# Fitting an antibody to an arginine-rich face of an HTH domain

The surface covered by this antibody Fv was a polar, arginine-rich patch of helices and adjoining loops on an HTH domain protein from Bacillaceae.

Target: MMRTKMRQQREKLNLSQQKVADTAGLTRVNYSSIERGRTEPNIEQMIAIAKALKVTPDVNFFEDFCDVSYQNPEEVI

Starting Fv: VH: EVQLVQSGAEVKKPGASVKVSCKASGYTFTTFVMHWVRQAPGQGLEWIGYINPKTGRATYRRKFQGRVTMTADTSTSTVYMELSSLRSEDTAVYYCARFSDNPYVSGIAYWGQGTLVTVSS VL: DVQVTQSPSSLSASVGDRVTITCRSSQSLREGDEYDALSWYLHKPGKAPQLLIYEATNRLSGVPDRFSGSGSGTDFTLTISSLQPEDFATYYCQQDYSTPFTFGQGTKVEIK

Backbone model:
């Protein structure tokens, strides 16, 4: 479950994961874990990452996507 | 201290279902996805899927799609994996597993003790 | 799906031997030219798997320095420089680049 909007924005800005992590005060591995949907960011991490990525902090920006078992989001949860 | 404690061994007939539980403690349950991995006798490790306990969303390996359901109960910090239409080849030890919480480490560091599921006529 | 294939399937070795295990991926595991999404695990019967190497080359703290990981892209290697009695086990590579997160078939290292 990757945070696709997060990854796309970083790539749009031509930034490495390490560069975003440095700006957000995270390790690169911690940032990678959040971007790849392995862990949930807390509020402080969400704000710092959004700032580093030049976006407004928003739960929709941090939503994740399932690769293989994607389901219609209007009817789940 | 992170602990993953699984339900006990199960013996099932072909065609039945099994529901294995994994109770997590020692961390904020909703912070990490939970993986399920199995090992059949004489075989290697096989990834089944994972669930995000915060959202309830799961991803399953295609061969299990339609037979596996993963759920999370945040009130008990417990993840469940249910496998239906059991076959003899589903005989395996089933593990729940979680990634390291070390901010410098990427990889599965915490494993449950395993649950043996035996499917026999 | 990304496949990872290990070689050899098994080997026999003596204490003190240098052991090399390879893992080949059906596609590149390289993420953003920064790291490779490949891990190595040790697994003994009756015990849970144990992480040894993450992101292809990084040894987990507490793992002895006789273990090393190398490679990038599609070809990866785990090396044990001087095999010890506790190292007889089955070793797995795993890719976590994309779902399904596949394991190699395993390499059983047996005492000669």

Binder residues carry HC (heavy chain) or LC (light chain) and are numbered sequentially along each chain, without an antibody scheme. Unprefixed residues are the target's. Every structure and binding change here was computed, and none was checked by experiment.

At the start, the LC offered acids to the arginines: LC E31 to R7, R10 and R36, LC E55 to R28, and LC D96 to R38. The HC lay along the loop from R38 to E40, making backbone hydrogen bonds through HC V33 and HC T31, while CDR-H3 reached T27.

## 1. LC S98D and LC F101Y

With LC S98D and LC F101Y in CDR-L3, computed binding went up sharply. LC F101 had made no steady contact, whereas the tyrosine hydrogen-bonded to R38. LC D96 also began to pack against R38, and HC S106 lost its bond to it. LC position 98 only grazed R36 before and after. The added hydroxyl was the more visible explanation, but extra negative charge may also have suited this basic patch. This candidate became the parent.

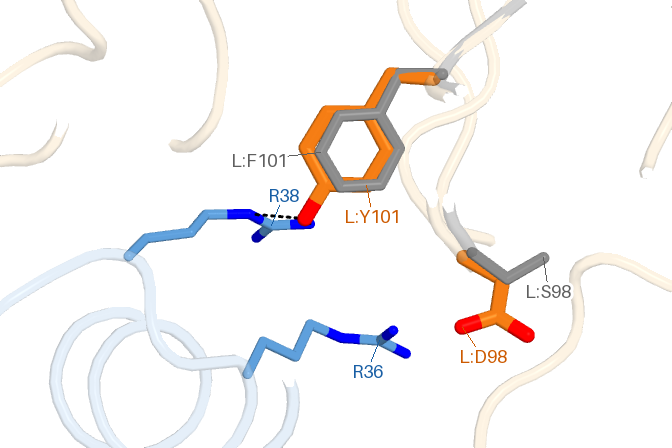
LC S98D and LC F101Y near R36 and R38, with old side chains in gray, new ones in orange and target residues in blue. These views use one predicted model apiece and draw its polar contacts as dashes; a bond that most other predictions lack is treated as absent in the text.

## 2. LC Y35T

LC Y35T, in CDR-L1, came out far behind the parent in the prediction. The tyrosine had hydrogen-bonded to Q17 and R36 while resting against Q17 and R28. Threonine was probably too short to do the same, although the candidate gave no reliable pose to inspect.

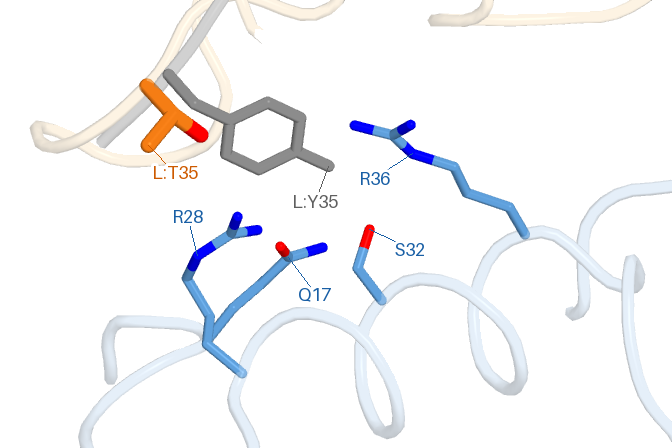
LC Y35T with Q17, R28, S32 and R36.

## 3. HC V33L, LC E34D and LC Y101H

Together, HC V33L, LC E34D and LC Y101H were predicted to impair binding. The leucine in CDR-H1 kept valine's contacts with R38, and the aspartate in CDR-L1 kept those with S16, Q17 and Q18 while adding R28. The histidine, however, lost the hydrogen bond to R38, and LC Y35 lost its bond to Q17. Histidine's shorter reach was a plausible cause, though it was not tested alone.

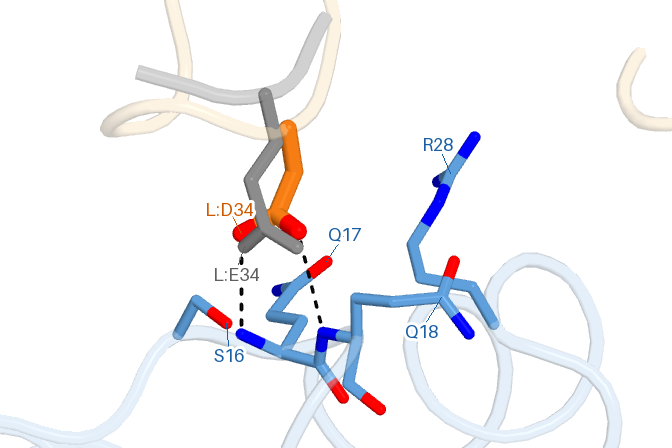
LC E34D beside S16, Q17, Q18 and R28.

## 4. HC N52I, LC E31K and LC E55Y

Computed binding fell steeply with HC N52I, LC E31K and LC E55Y. In the parent, HC N52 hydrogen-bonded to E40, and the glutamates formed salt bridges with R7, R10, R36 and R28. No dependable complex emerged. Removing both acids and putting a lysine among arginines probably spoiled the charge match, and isoleucine offered no side-chain hydrogen bond.

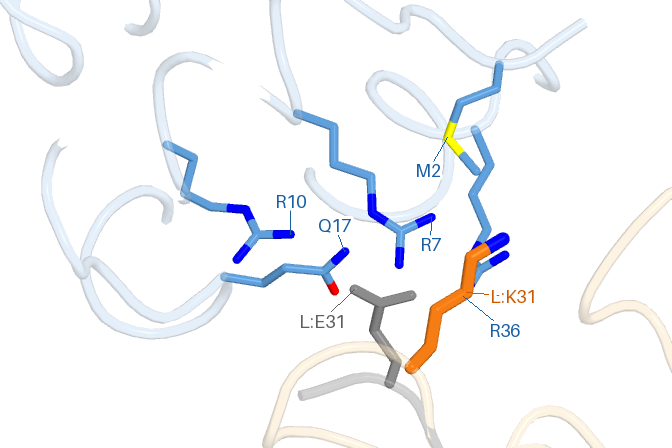
LC E31K, laid onto the parent's pose, near R7, R10, Q17 and R36.

## 5. HC F99W

HC F99W in CDR-H3 left computed binding about level. Either ring lay against R38, as aromatic groups often do with arginine, and the larger one brought no evident benefit. LC Y35 lost its hydrogen bond to Q17, suggesting that this bond mattered little. The parent was retained.

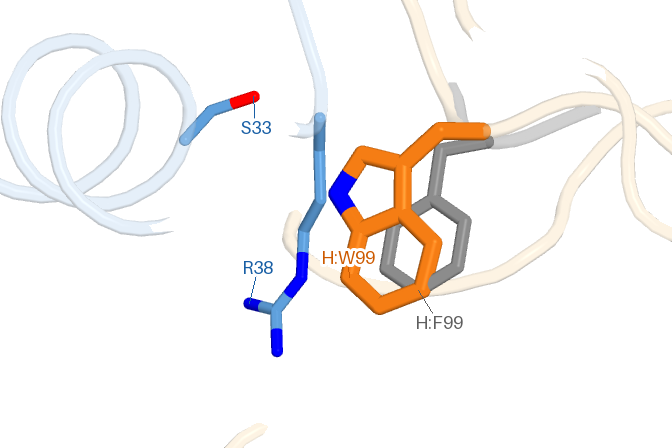
HC F99W next to S33 and R38.

## 6. HC V105G and LC Y97R

The candidate carrying HC V105G and LC Y97R finished far behind in the prediction. LC Y97 had hydrogen-bonded to R7. Arginine kept the backbone bond to R36 but brought a positive charge close to R7, a likely source of repulsion. HC position 105 only brushed V29 either way, though glycine may have loosened CDR-H3. The binder shifted, losing the packing of HC Y104 on T27 and the bond from LC Y35 to Q17.

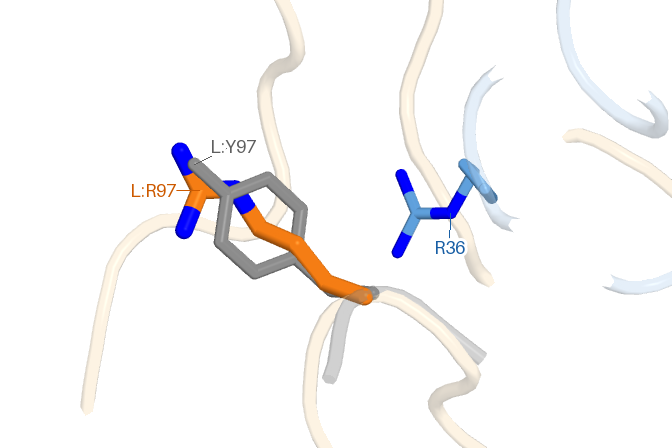
LC Y97R beside R36.

## 7. LC Y35H

LC Y35H was predicted to impair binding severely. The candidate could not be placed on the target with confidence. Histidine retained a flat, polar ring, but it apparently could not substitute for the longer tyrosine, which lay against R28 while reaching R36.

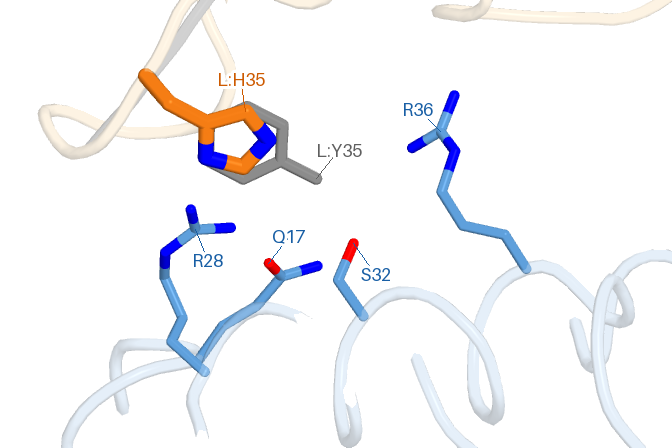
LC Y35H among Q17, R28, S32 and R36.

## 8. HC Y104F, HC V105I and LC Y35F

Computed binding went down with HC Y104F, HC V105I and LC Y35F. The CDR-H3 replacements preserved the packing on T27 and the glancing contact with V29. LC F35 still rested on Q17 and R28, but without a hydroxyl it lost the hydrogen bonds to Q17 and R36. The missing bond to R36 was a reasonable suspect, although the HC changes could have contributed.

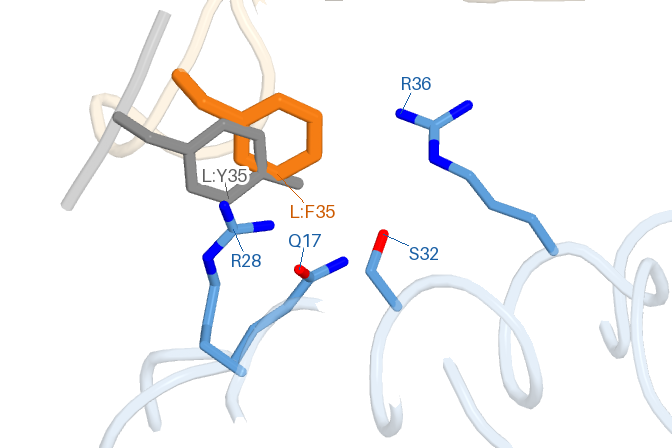
LC Y35F with Q17, R28, S32 and R36.

## 9. HC F32H and HC S106R

Pairing HC F32H with HC S106R sent computed binding far down. HC F32 had packed against T39, and HC S106 had sat at the fringe of V29 and R38. A bulky cation near R38 could have been repelled, and histidine may have packed less well, but there was no trustworthy pose in which to check either idea.

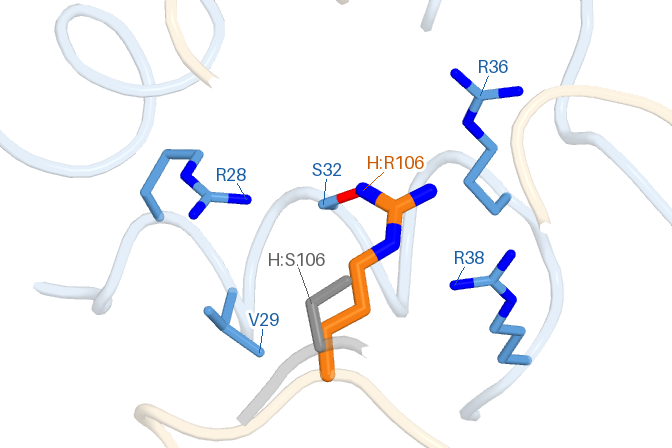
HC S106R near R28, V29, S32, R36 and R38.

## 10. HC Y50I, LC E34K and LC Y35K

The prediction put HC Y50I, LC E34K and LC Y35K far behind the parent. HC Y50 had hydrogen-bonded to the backbone of M1, and LC E34 to that of Q17 and Q18. The new binding geometry was uncertain. Adjacent lysines facing R28 and R36 were probably a poor match, on top of the loss of both tyrosines.

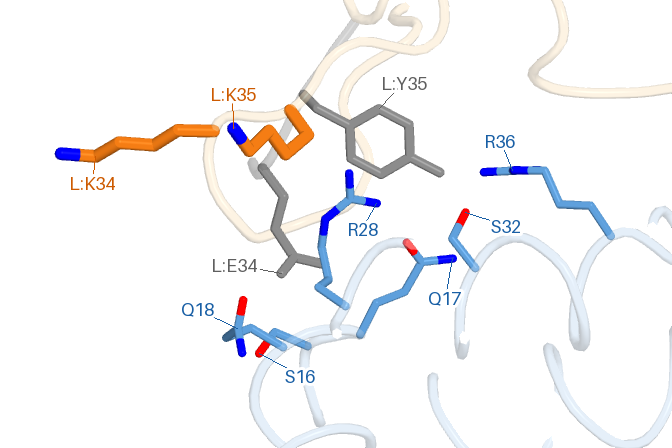
LC Y35K and LC E34K near S16, Q17, Q18, R28 and R36.

## 11. HC Y104D and LC Y97K

HC Y104D with LC Y97K lowered computed binding. The aspartate only skimmed T27, where tyrosine had packed. The lysine kept the backbone bond to R36 but lost the hydrogen bond to R7, and the salt bridge from LC E31 to R7 disappeared too. As in candidate 6, a cation at LC position 97 seemed unwelcome, though neither candidate isolated it.

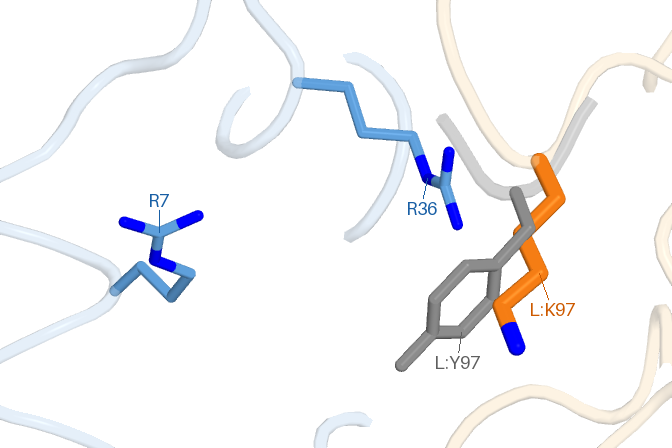
LC Y97K with R7 and R36.

## 12. HC P103D

HC P103D, in CDR-H3, was predicted to improve binding. The aspartate kept the backbone hydrogen bond to T27 but gave up proline's packing. The gains appeared nearby, where HC D101 formed a salt bridge with R38 and both packed against and hydrogen-bonded to S33. Removing proline may have let the loop settle differently. That apparently outweighed LC D96 losing its packing and backbone bond with R38, and LC Y35 its bond to Q17. This candidate became the parent.

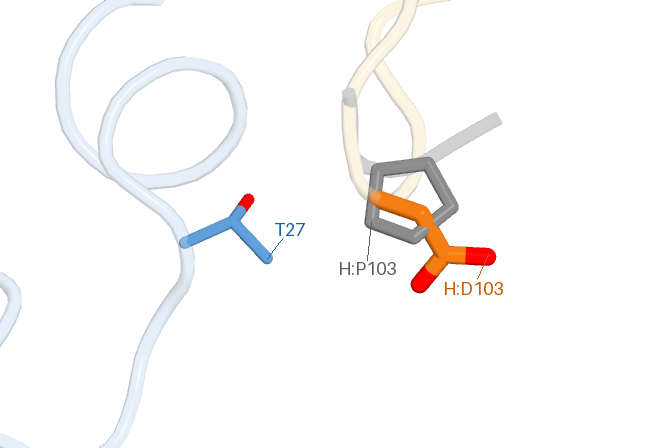
HC P103D beside T27.

## 13. LC E34D and LC D36N

LC E34D and LC D36N made little difference to computed binding. The shorter acid still hydrogen-bonded to the backbone of Q17 and Q18, at the start of a helix, where carboxylates are generally well suited, and it also touched R28. LC position 36 had no stable contact in either form. LC Y97 regained a bond to R7, but the replacements were not carried forward.

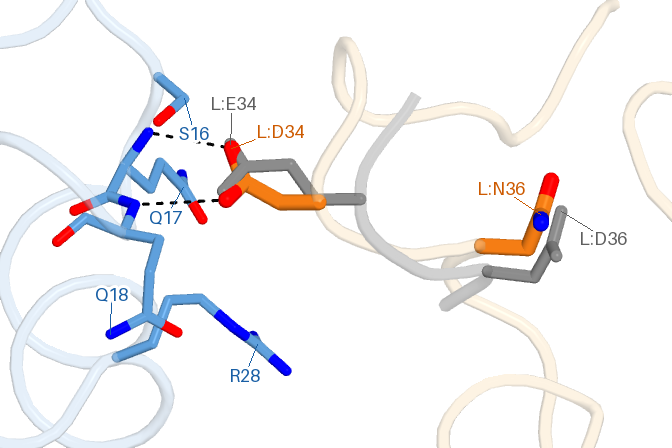
LC E34D and LC D36N with S16, Q17, Q18 and R28.

## 14. HC N52W, HC D103S and LC E34T

A large drop in computed binding followed HC N52W, HC D103S and LC E34T. Tryptophan in CDR-H2 traded a hydrogen bond to E40 for packing along G37 to E40, and serine kept the backbone bond to T27. Threonine touched R28 but let go of S16, Q17 and Q18. The pose moved, and LC Y35 came off S32. The bulky indole, the lost hold on the helix end or the removal of two acids could each have contributed.

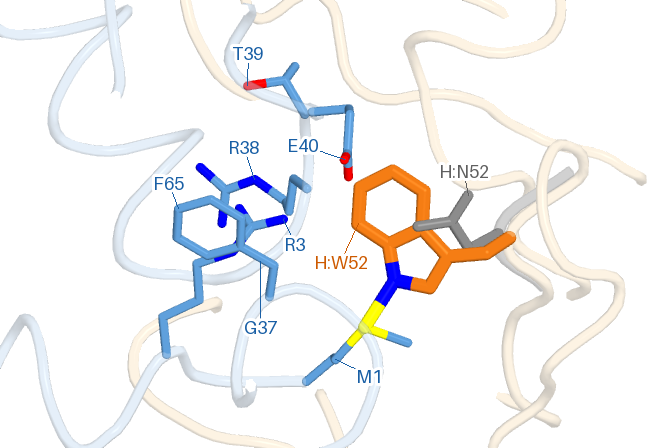
HC N52W alongside G37, R38, T39 and E40.

## 15. HC T30A, HC V33T and HC Y104T

With HC T30A, HC V33T and HC Y104T, the candidate came out ahead in the prediction. HC T33, similar in shape to valine, kept the existing contacts and added a hydrogen bond to the backbone of R38. HC position 30 remained marginal to E40, and HC T104 gave up packing on T27, which therefore seemed dispensable. The new hydroxyl was a plausible but unisolated source of the gain. All three replacements passed into the parent.

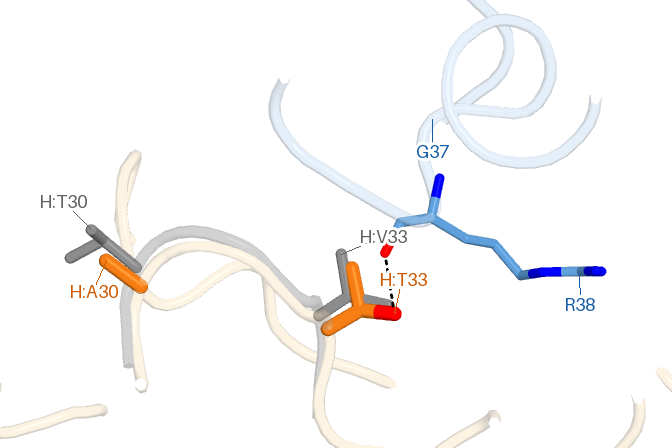
HC V33T and HC T30A with G37 and R38.

## 16. LC Y35Q

Computed binding declined with LC Y35Q. In this parent the tyrosine lay against R28 and S32 and hydrogen-bonded to R36. Glutamine still reached R28 and bonded to Q17, but lost S32 and R36. A bond to Q17 apparently could not make up for them.

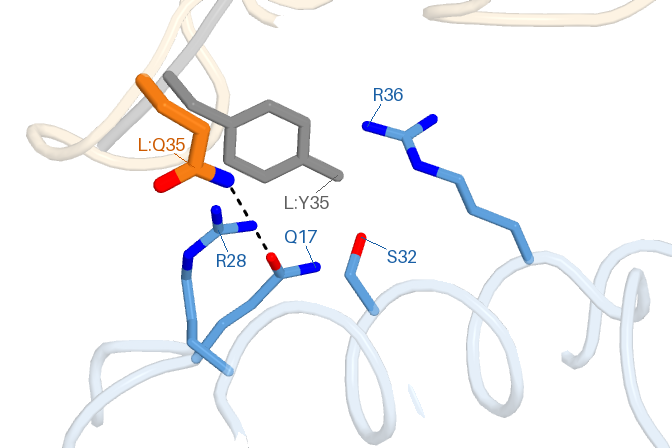
LC Y35Q near Q17, R28, S32 and R36.

## 17. LC Y35R and LC Y101G

LC Y35R plus LC Y101G was predicted to impair binding greatly. No convincing pose was found. Arginine would have faced the like charges of R28 and R36, while glycine removed a side chain that had both packed against R38 and hydrogen-bonded to it. Either could have been costly.

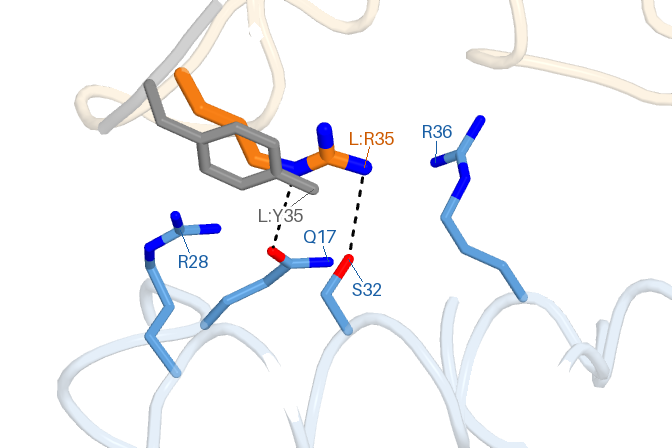
LC Y35R among Q17, R28, S32 and R36.

## 18. HC D103Q, HC S106G and LC Y35F

The combination of HC D103Q, HC S106G and LC Y35F fell far behind in the prediction. Glutamine packed on T27 and kept the backbone bond there, but lost the one the parent made to N30. Glycine, like serine, hardly met V29. Phenylalanine packed against Q17, R28 and R36 without the hydrogen bond to R36, although LC D96 gained a backbone bond to that residue. The lost polar contacts, or a looser CDR-H3, may have outweighed the new packing.

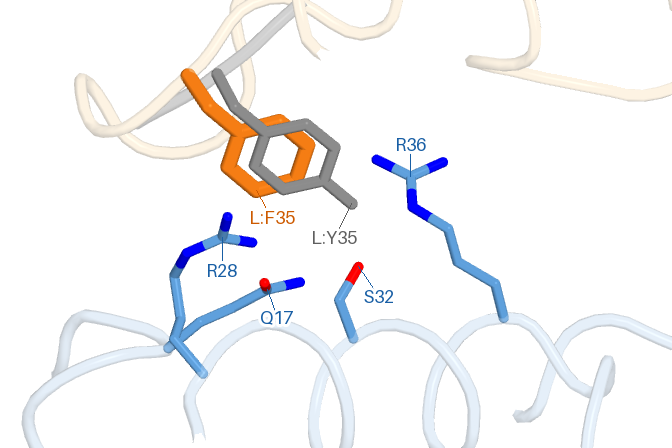
LC Y35F beside Q17, R28, S32 and R36.

## The resulting design and what the target favored

Candidate 15 was the best overall, far ahead of the start in predicted binding. It carried HC T30A, HC V33T, HC P103D, HC Y104T, LC S98D and LC F101Y.

Final Fv: VH: EVQLVQSGAEVKKPGASVKVSCKASGYTFATFTMHWVRQAPGQGLEWIGYINPKTGRATYRRKFQGRVTMTADTSTSTVYMELSSLRSEDTAVYYCARFSDNDTVSGIAYWGQGTLVTVSS VL: DVQVTQSPSSLSASVGDRVTITCRSSQSLREGDEYDALSWYLHKPGKAPQLLIYEATNRLSGVPDRFSGSGSGTDFTLTISSLQPEDFATYYCQQDYDTPYTFGQGTKVEIK

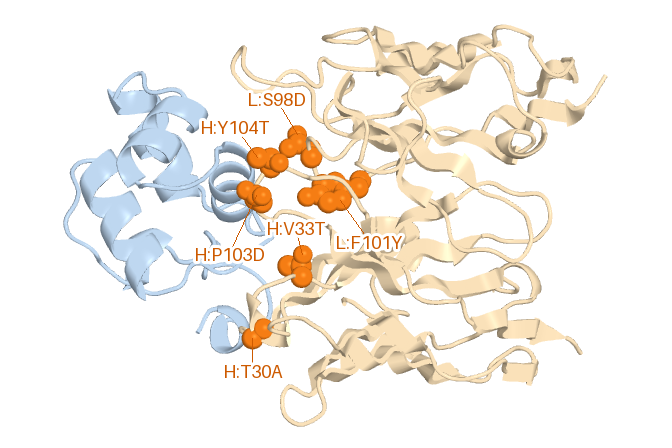
The final complex, with the target in pale blue, the binder in pale orange and side chains that differ from the start as orange spheres.

The predictions favored meeting the target's arginines with acids and tyrosines. R38 was the hub, held by salt bridges from HC D101 and LC D96, an aromatic ring at HC position 99, and hydrogen bonds from LC Y101 and HC T33. LC E31 and LC E55 paired with the other arginines. At LC position 35, tyrosine beat every single replacement, probably because it combined packing on R28 with a hydroxyl that reached R36.

Around that core, the favored designs kept an acid at LC position 34 for the Q17 and Q18 backbone, HC F32 against T39, and HC N52 and HC K54 at E40. Aspartate was preferred to proline at HC position 103, while HC position 104 did not need a ring.

The main thing to avoid was new positive charge facing the arginines: every candidate that added lysine or arginine lost computed binding, though always alongside other replacements. Trading hydrogen bonds to R36, R38 or E40 for nonpolar packing or shorter side chains also went with poorer predictions.